User: The target is polynucleotide kinase, and the binder is a 93-residue minibinder.

Target sequence: MTLYLVTGPPAAGKSTWVRQNARHGDITIDYDAIASVLTPAGGDPHDPPQHIRAVTKAARLAAIDTALMLADQCDVYLIHSMPGEGLLARYRAAGAQVITIDPGQGVVMARCKAERPWRMAQAAKHWYAEQSHSKHTDPASKHDGGVMSW

Starting design: GLGTDDIDVLQNPEDNRMTVIFPDEEALRAFRRQAFELAPEEAERIFAAVEANTRQNAQGEYVSPVRGPSLYSLMEEILKKVFDSLYAAEEAQ

The two are predicted to dock like this:
Amino acid sequence: MTLYLVTGPPAAGKSTWVRQNARHGDITIDYDAIASVLTPAGGDPHDPPQHIRAVTKAARLAAIDTALMLADQCDVYLIHSMPGEGLLARYRAAGAQVITIDPGQGVVMARCKAERPWRMAQAAKHWYAEQSHSKHTDPASKHDGGVMSW
Amino acid sequence: GLGTDDIDVLQNPEDNRMTVIFPDEEALRAFRRQAFELAPEEAERIFAAVEANTRQNAQGEYVSPVRGPSLYSLMEEILKKVFDSLYAAEEAQ
């Protein structure tokens, strides 16, 4: 039984990679999938209002907490672009295998701009800045508070 | 003019806190012009606070903190309209 931490910038293809690798009976935890379920028809699941973002974050955390207790019983695919230090420590303690999906900053920025949710392009910029910055600082810096810092 | 890469936005929505960062004073002024053009009612309600609270950091950037649910919501509306306009202009090029 394996816990996969699937990380990378927004628009990198993390959900697609998980869909192609997860099998029947595996657990997948994906912020965007939860947000989509919580977004009524006609709403934009890639730019949900603040109250839907808050509920989605709470639901994902509850799913993470439970899935970490069940990871010795099944495979778990957990999508988390930029986990805070506390959650990252929990993933490592559970023996997570890290899978990084990154087609390159140019490709990611072009995808984010083509879809036109300003928050996605901002989150991508912050992901790449944090990769460079994290060689010298705590990942829980103030920039972790960006739109996609789930 | 103002491009999509000229505006950096840090959000903590759980605390209704946001920081908007501009590389120089011209970018801030361009953002203000776009805000008043695209979202005049929201801009009239927020820009006195934005200008009063904006500070220049050691890198020469102009940093505008936005705090509280009312100002946070106003700035989100402005940013959506400004970014929508900037992305449309970039695609036309």

How does this design sit on the target?

Expert: All structures and outcomes here are computed predictions, not assay measurements. The binder uses its first strand, the flanking loops and its third helix. Its Val9, Gln11, Leu79, Phe83 and Tyr87 gather around the target's Trp118. Nearby, the binder's acidic side chains pair with the target's Arg53, Lys57, Lys113, Arg116, Arg119 and Lys125. Each trial is compared with the reference, the best design so far.

User: What happens with p.Phe83Leu and p.Tyr87Lys?

Expert: The variant ranks worse. In the reference, both third-helix rings lie against the target's Trp118, and Tyr87 also meets Lys113 and Arg116. The variant cannot be placed reliably, so its contacts are unknown. Leucine offers less surface, and lysine brings positive charge to a positive patch, so either swap could be responsible.

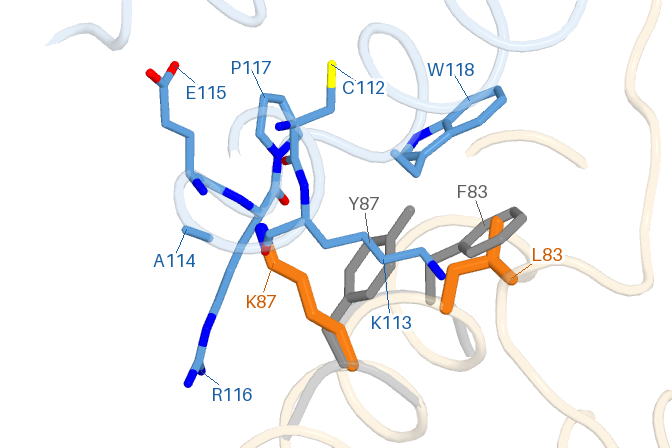
The variant with p.Phe83Leu and p.Tyr87Lys is laid onto the reference pose near Lys113, Arg116 and Trp118, with old side chains gray, new ones orange and target residues blue. Each close-up shows one of several predicted models, with close polar atoms joined by dashes; some don't hold up in repeat predictions, and the text doesn't count them.

User: What about p.Pro13Ile with p.Tyr87Glu?

Expert: This pair also ranks lower. The binder's loop residue Pro13 normally rests against the target's Gln50 and hydrogen-bonds to it through the backbone. The new pose is too uncertain to read. Both charged replacements of Tyr87 accompany a decline, suggesting that its ring matters, though neither is tested alone.

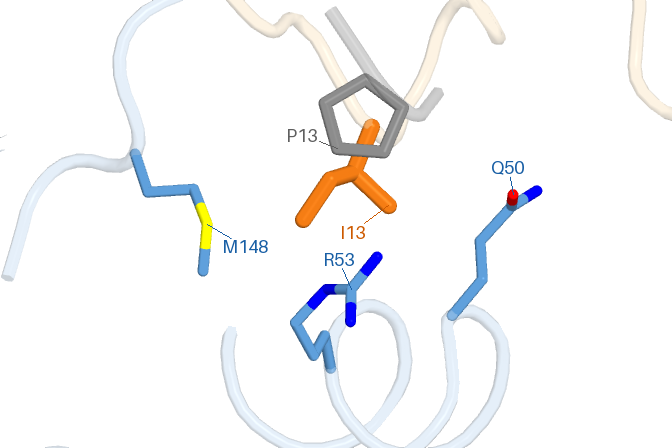
The p.Pro13Ile swap is shown near the target's Gln50, Arg53 and Met148.

User: And p.Asp24Ser?

Expert: The ranking is essentially unchanged, and the starting design remains the reference. Neither residue at this binder loop position keeps a steady contact with the target. Elsewhere, the binder's Asp5 loses its salt bridge to the target's Lys113, apparently at little cost.

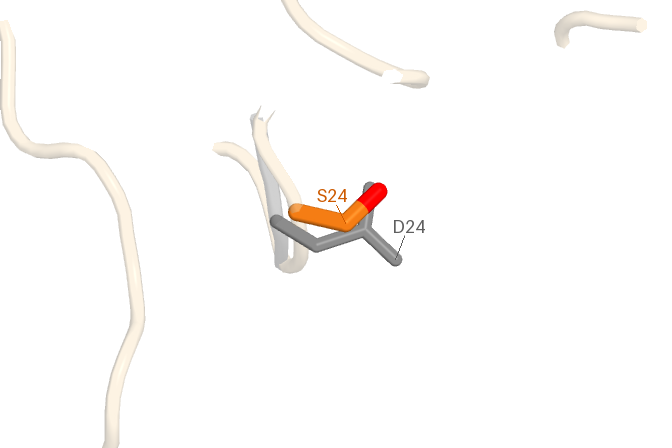
The p.Asp24Ser swap is shown with no target residue close enough to draw.

User: How does p.Glu14Gln fare?

Expert: It ranks about level and is not kept. The binder's Glu14, in a loop, lies along the target's Lys57 and forms a salt bridge with it. Glutamine keeps the packing without the charge, so that bridge seems dispensable.

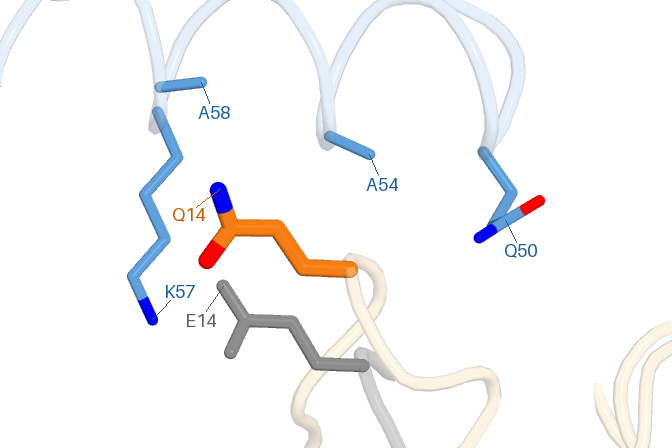
The p.Glu14Gln swap is shown with the target's Gln50, Ala54, Lys57 and Ala58.

User: What do p.Asp5Ser and p.Asp8Asn do together?

Expert: The modelled interface deteriorates. In the reference, the binder's Asp5 pairs with the target's Lys113, while Asp8, on the first strand, pairs with Lys125 and hydrogen-bonds to His126. Removing these charges may weaken attraction to a basic surface, but no dependable pose emerges to show which swap matters.

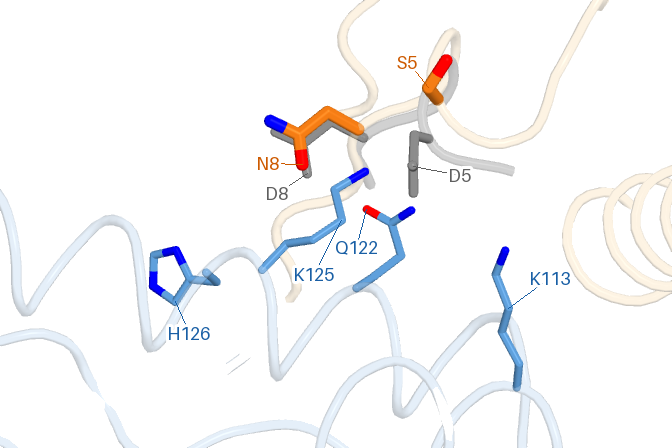
The p.Asp5Ser and p.Asp8Asn swaps are shown near the target's Lys113, Gln122, Lys125 and His126.

User: And p.Asp8Asn with p.Gln11Lys?

Expert: That combination underperforms in silico. Besides neutralizing Asp8, it replaces the strand residue Gln11, which lies against the target's Trp118. A lysine there might be repelled by the neighbouring Arg119, although the variant's placement is unresolved. Asn8 appears in both this trial and the previous one, but never by itself.

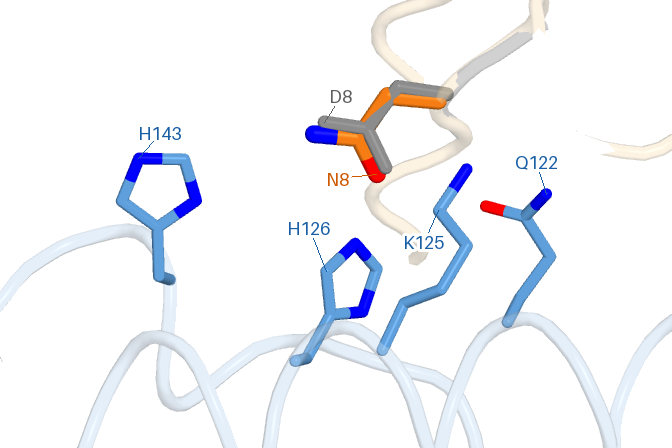
The variant with p.Asp8Asn is laid onto the reference pose near the target's Gln122, Lys125, His126 and His143.

User: What comes of p.Gln11Pro with p.Lys81Ala?

Expert: The pair is predicted to diminish binding. Proline replaces the glutamine beside the target's Trp118 and restricts the strand's backbone, while the binder's Lys81, on the third helix, has no stable target contact to lose. Without a trustworthy pose, the cause stays open.

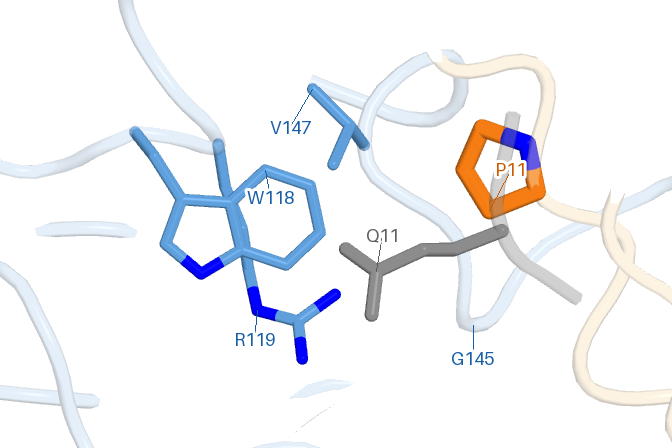
The p.Gln11Pro swap is shown near the target's Trp118, Arg119, Gly145 and Val147.

User: How about p.Leu10Tyr?

Expert: The modelled interface improves, and this variant becomes the reference. Like the leucine before it, the binder's Tyr10 lies against the target's His126, and a flat aromatic ring may suit histidine better. The pose also shifts and the binder's Asp5 loses its bridge to Lys113, so the gain may not be purely local.

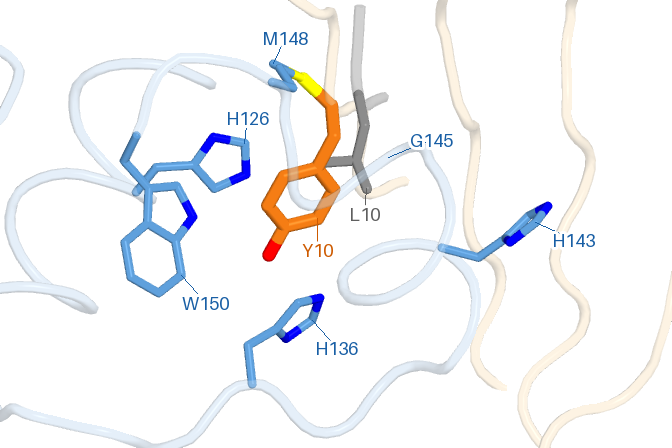
The p.Leu10Tyr swap is shown with the target's His126, His136, His143, Met148 and Trp150.

User: What follows from p.Asp8Thr and p.Pro13Asp?

Expert: The design ranks far higher, and both swaps enter the reference. In the shifted pose, the binder's Pro13 only grazes the target's Lys57 and Val147. Asp13 instead nestles against Gln50 and Arg53, with a backbone hydrogen bond to the former and a salt bridge to the latter.

The binder's Thr8 gives up the aspartate's salt bridge to Lys125 and hydrogen bond to His126, but lies against Lys125 and hydrogen-bonds to it. Position 8 therefore need not be acidic. The binder also gains backbone hydrogen bonds from Asp5 to Lys125 and from Val9 to His126, and its Gln11 meets Val147. Neither swap can be credited alone.

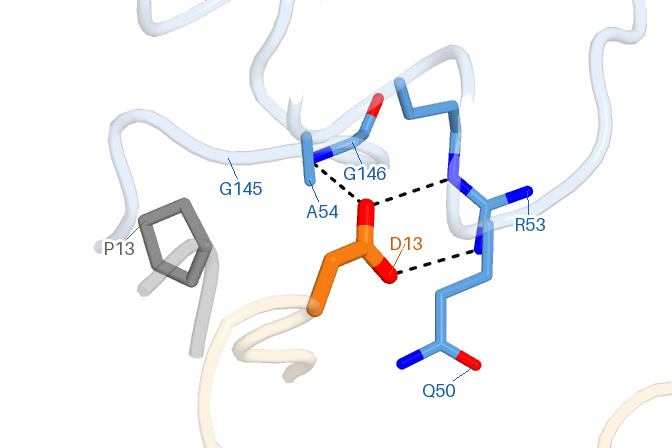
The p.Pro13Asp swap is shown near the target's Gln50, Arg53 and Ala54, with the old binder laid onto the new pose.

User: What does p.Val9Ala do?

Expert: It ranks far worse. The binder's Val9 fits against the target's Trp118 and Gln122, with backbone hydrogen bonds to Gln122 and His126. Alanine keeps only the bond to Gln122. The pose moves, and the binder's Asp13 leaves its bond with Gln50 for the target's Arg60 and His80. Valine's branched, nonpolar side chain probably holds the strand in place.

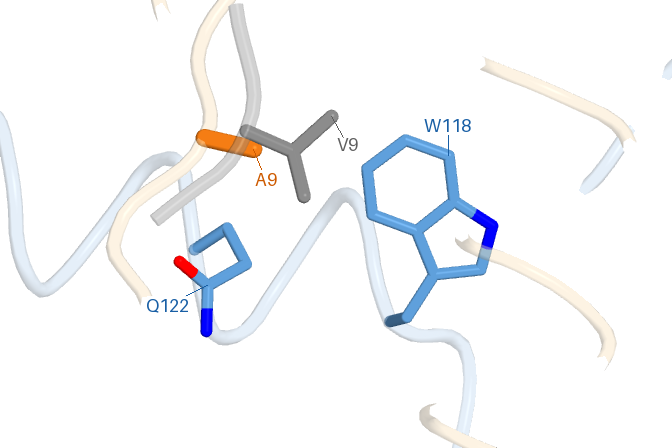
The p.Val9Ala swap is shown beside the target's Trp118 and Gln122.

User: And p.Gln11Glu?

Expert: This swap ranks lower. The binder's Gln11 rests on the target's Val147, whereas glutamate lies against Trp118 and Arg119 and forms a salt bridge with the arginine. Meanwhile, the binder's Asp13 loses its packing against Arg53. These contacts do not clearly explain the decline, but an added salt bridge evidently guarantees nothing.

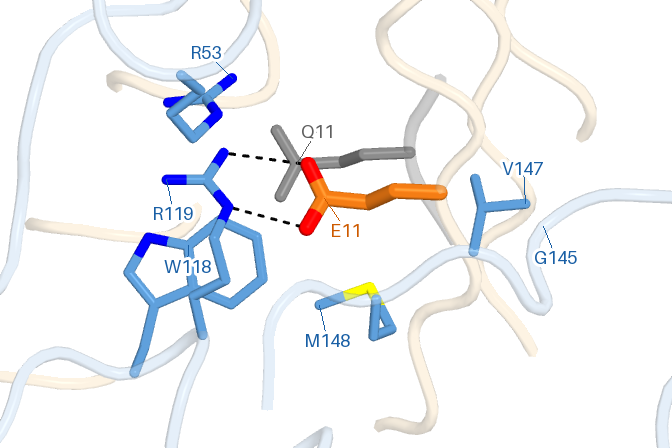
The p.Gln11Glu swap is shown with the target's Arg53, Trp118, Arg119 and Val147.

User: What about p.Gln11Pro with p.Tyr87Phe?

Expert: Together they are predicted to boost binding, and both join the reference. Position 11 of the binder trades the target's Val147 for Trp118 and Arg119. Phe87 keeps the tyrosine's contacts with Lys113 and Trp118 and adds Arg116 and Ala121. The binder's Asp13 and Tyr72 gain a salt bridge and a hydrogen bond, respectively, to Arg119, although Asp13 stops packing against Arg53.

Nonpolar side chains may suit the surroundings of Trp118, but the contributions cannot be separated. Proline's earlier setback involves a different partner swap and reference, so it does not rule out proline here.

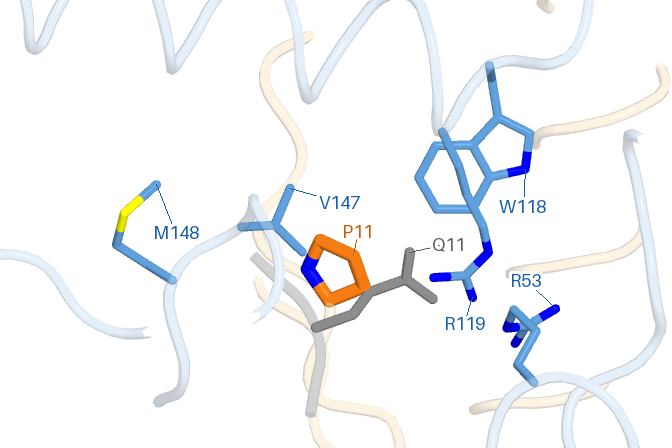
The p.Gln11Pro swap is shown with the target's Arg53, Trp118, Arg119, Val147 and Met148.

User: How do p.Ile7Leu and p.Glu76Pro fare?

Expert: The modelled interface deteriorates sharply. In the reference, the binder's loop residue Ile7 makes backbone hydrogen bonds to the target's Gln122 and Lys125, and Glu76 bridges Arg53 and Arg119. The variant has no reliable placement. Proline removes that charge and may distort the third helix, making it the likelier cause, though leucine is not cleared.

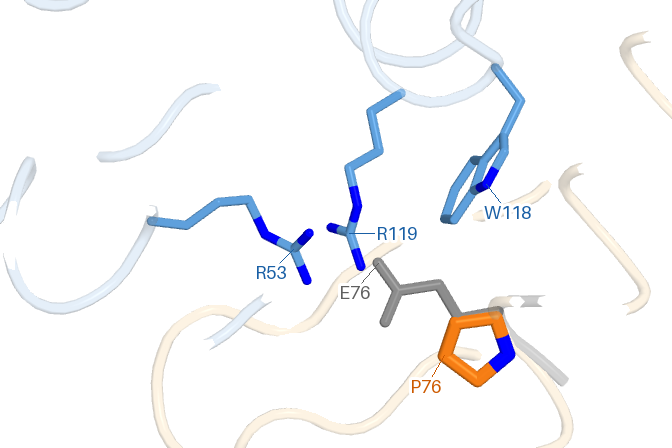
The variant with p.Glu76Pro is laid onto the reference pose near the target's Arg53, Trp118 and Arg119.

User: What happens with p.Glu90Ile?

Expert: It underperforms in silico. The binder's Glu90, on the third helix, forms a salt bridge with the target's Lys113, which isoleucine only brushes. This lysine appears to favor an acidic partner here.

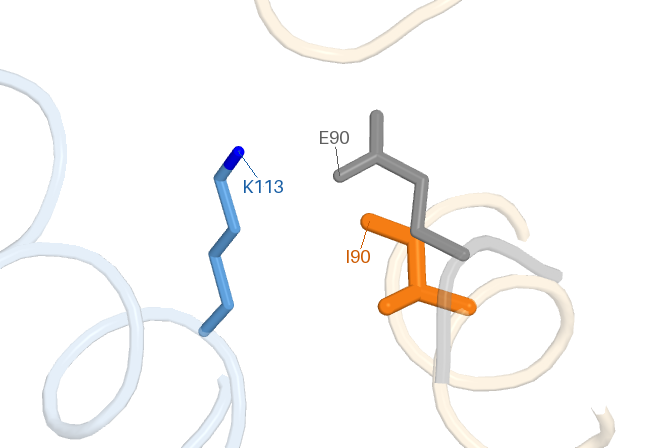
The p.Glu90Ile swap is shown beside the target's Lys113.

User: And p.Val9Ser?

Expert: The variant ranks much lower. Serine keeps the backbone hydrogen bonds to the target's Gln122 and His126, but replaces valine's packing against Trp118 and Gln122 with hydrogen bonds. The binder's Thr4 also loses its bond to Lys113, while Thr8 and Phe87 lose packing against Lys125 and Arg116, respectively. As with alanine, the missing nonpolar bulk is the probable cause.

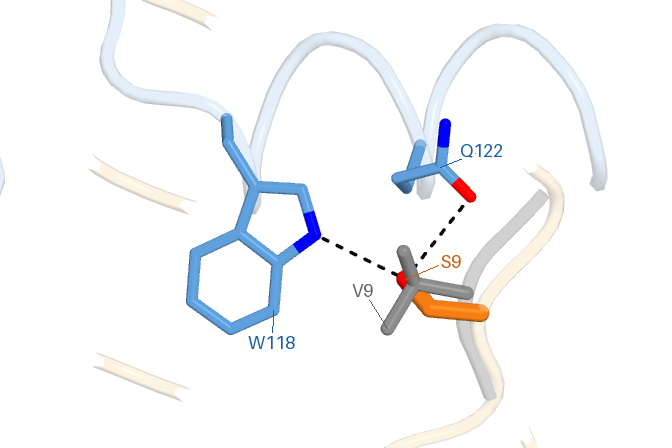
The p.Val9Ser swap is shown beside the target's Trp118 and Gln122.

User: What about p.Lys80Gln with p.Glu91Ala?

Expert: They rank worse than the reference. On the binder's third helix, Lys80 pairs with the target's Asp47, and Glu91 with Arg116. Gln80 only skims Asp47 and Trp118, and Ala91 makes no lasting contact. The lost salt bridges plausibly explain the decline, though their shares are unknown.

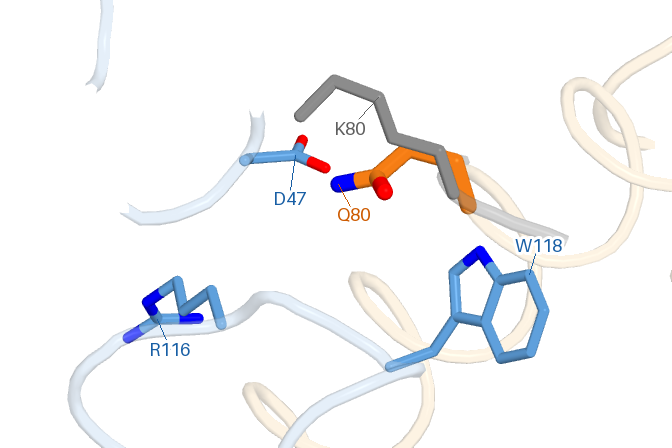
The p.Lys80Gln swap is shown near the target's Asp47, Arg116 and Trp118.

User: Which design is best overall?

Expert: It is the one carrying p.Asp8Thr, p.Leu10Tyr, p.Gln11Pro, p.Pro13Asp and p.Tyr87Phe. It ranks far better than the start, and its interface is predicted with confidence.

Final design: GLGTDDITVYPNDEDNRMTVIFPDEEALRAFRRQAFELAPEEAERIFAAVEANTRQNAQGEYVSPVRGPSLYSLMEEILKKVFDSLFAAEEAQ

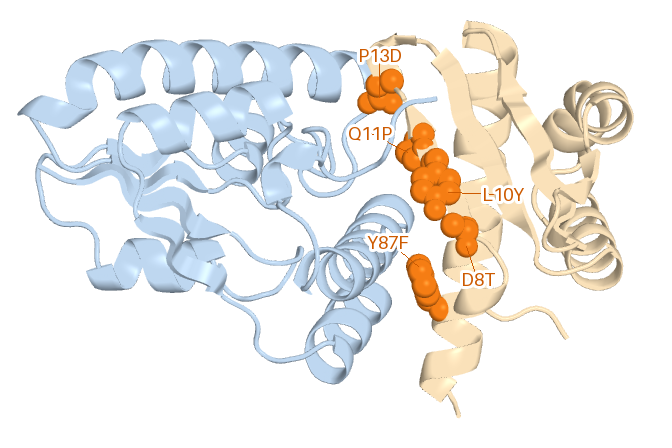
The whole final complex is shown with the target pale blue, the binder pale orange and the side chains that differ from the start as orange spheres.

User: What does this target want from a binder?

Expert: The predictions favor a nonpolar cluster around the target's Trp118, supplied by the binder's Val9, Pro11, Met18, Leu79, Phe83 and Phe87. Val9 has the clearest support. They also favor Tyr10 against the target's His126, and a backbone at binder positions 7 and 9 that hydrogen-bonds to Gln122, Lys125 and His126.

Around this core, the predictions favor selected charge pairs, notably the binder's Glu90 with the target's Lys113. With evidence only from paired swaps, they also favor the binder's Asp13 and Glu76 facing Arg53 and Arg119, Lys80 facing Asp47, Glu91 facing Arg116, and Thr8 against Lys125. The charges at binder positions 14 and 24 seem optional.

They argue against alanine or serine at position 9, glutamate at 11 and isoleucine at 90. Less certainly, they also disfavor lysine at 11, a charged residue at 87 and proline at 76 in the third helix.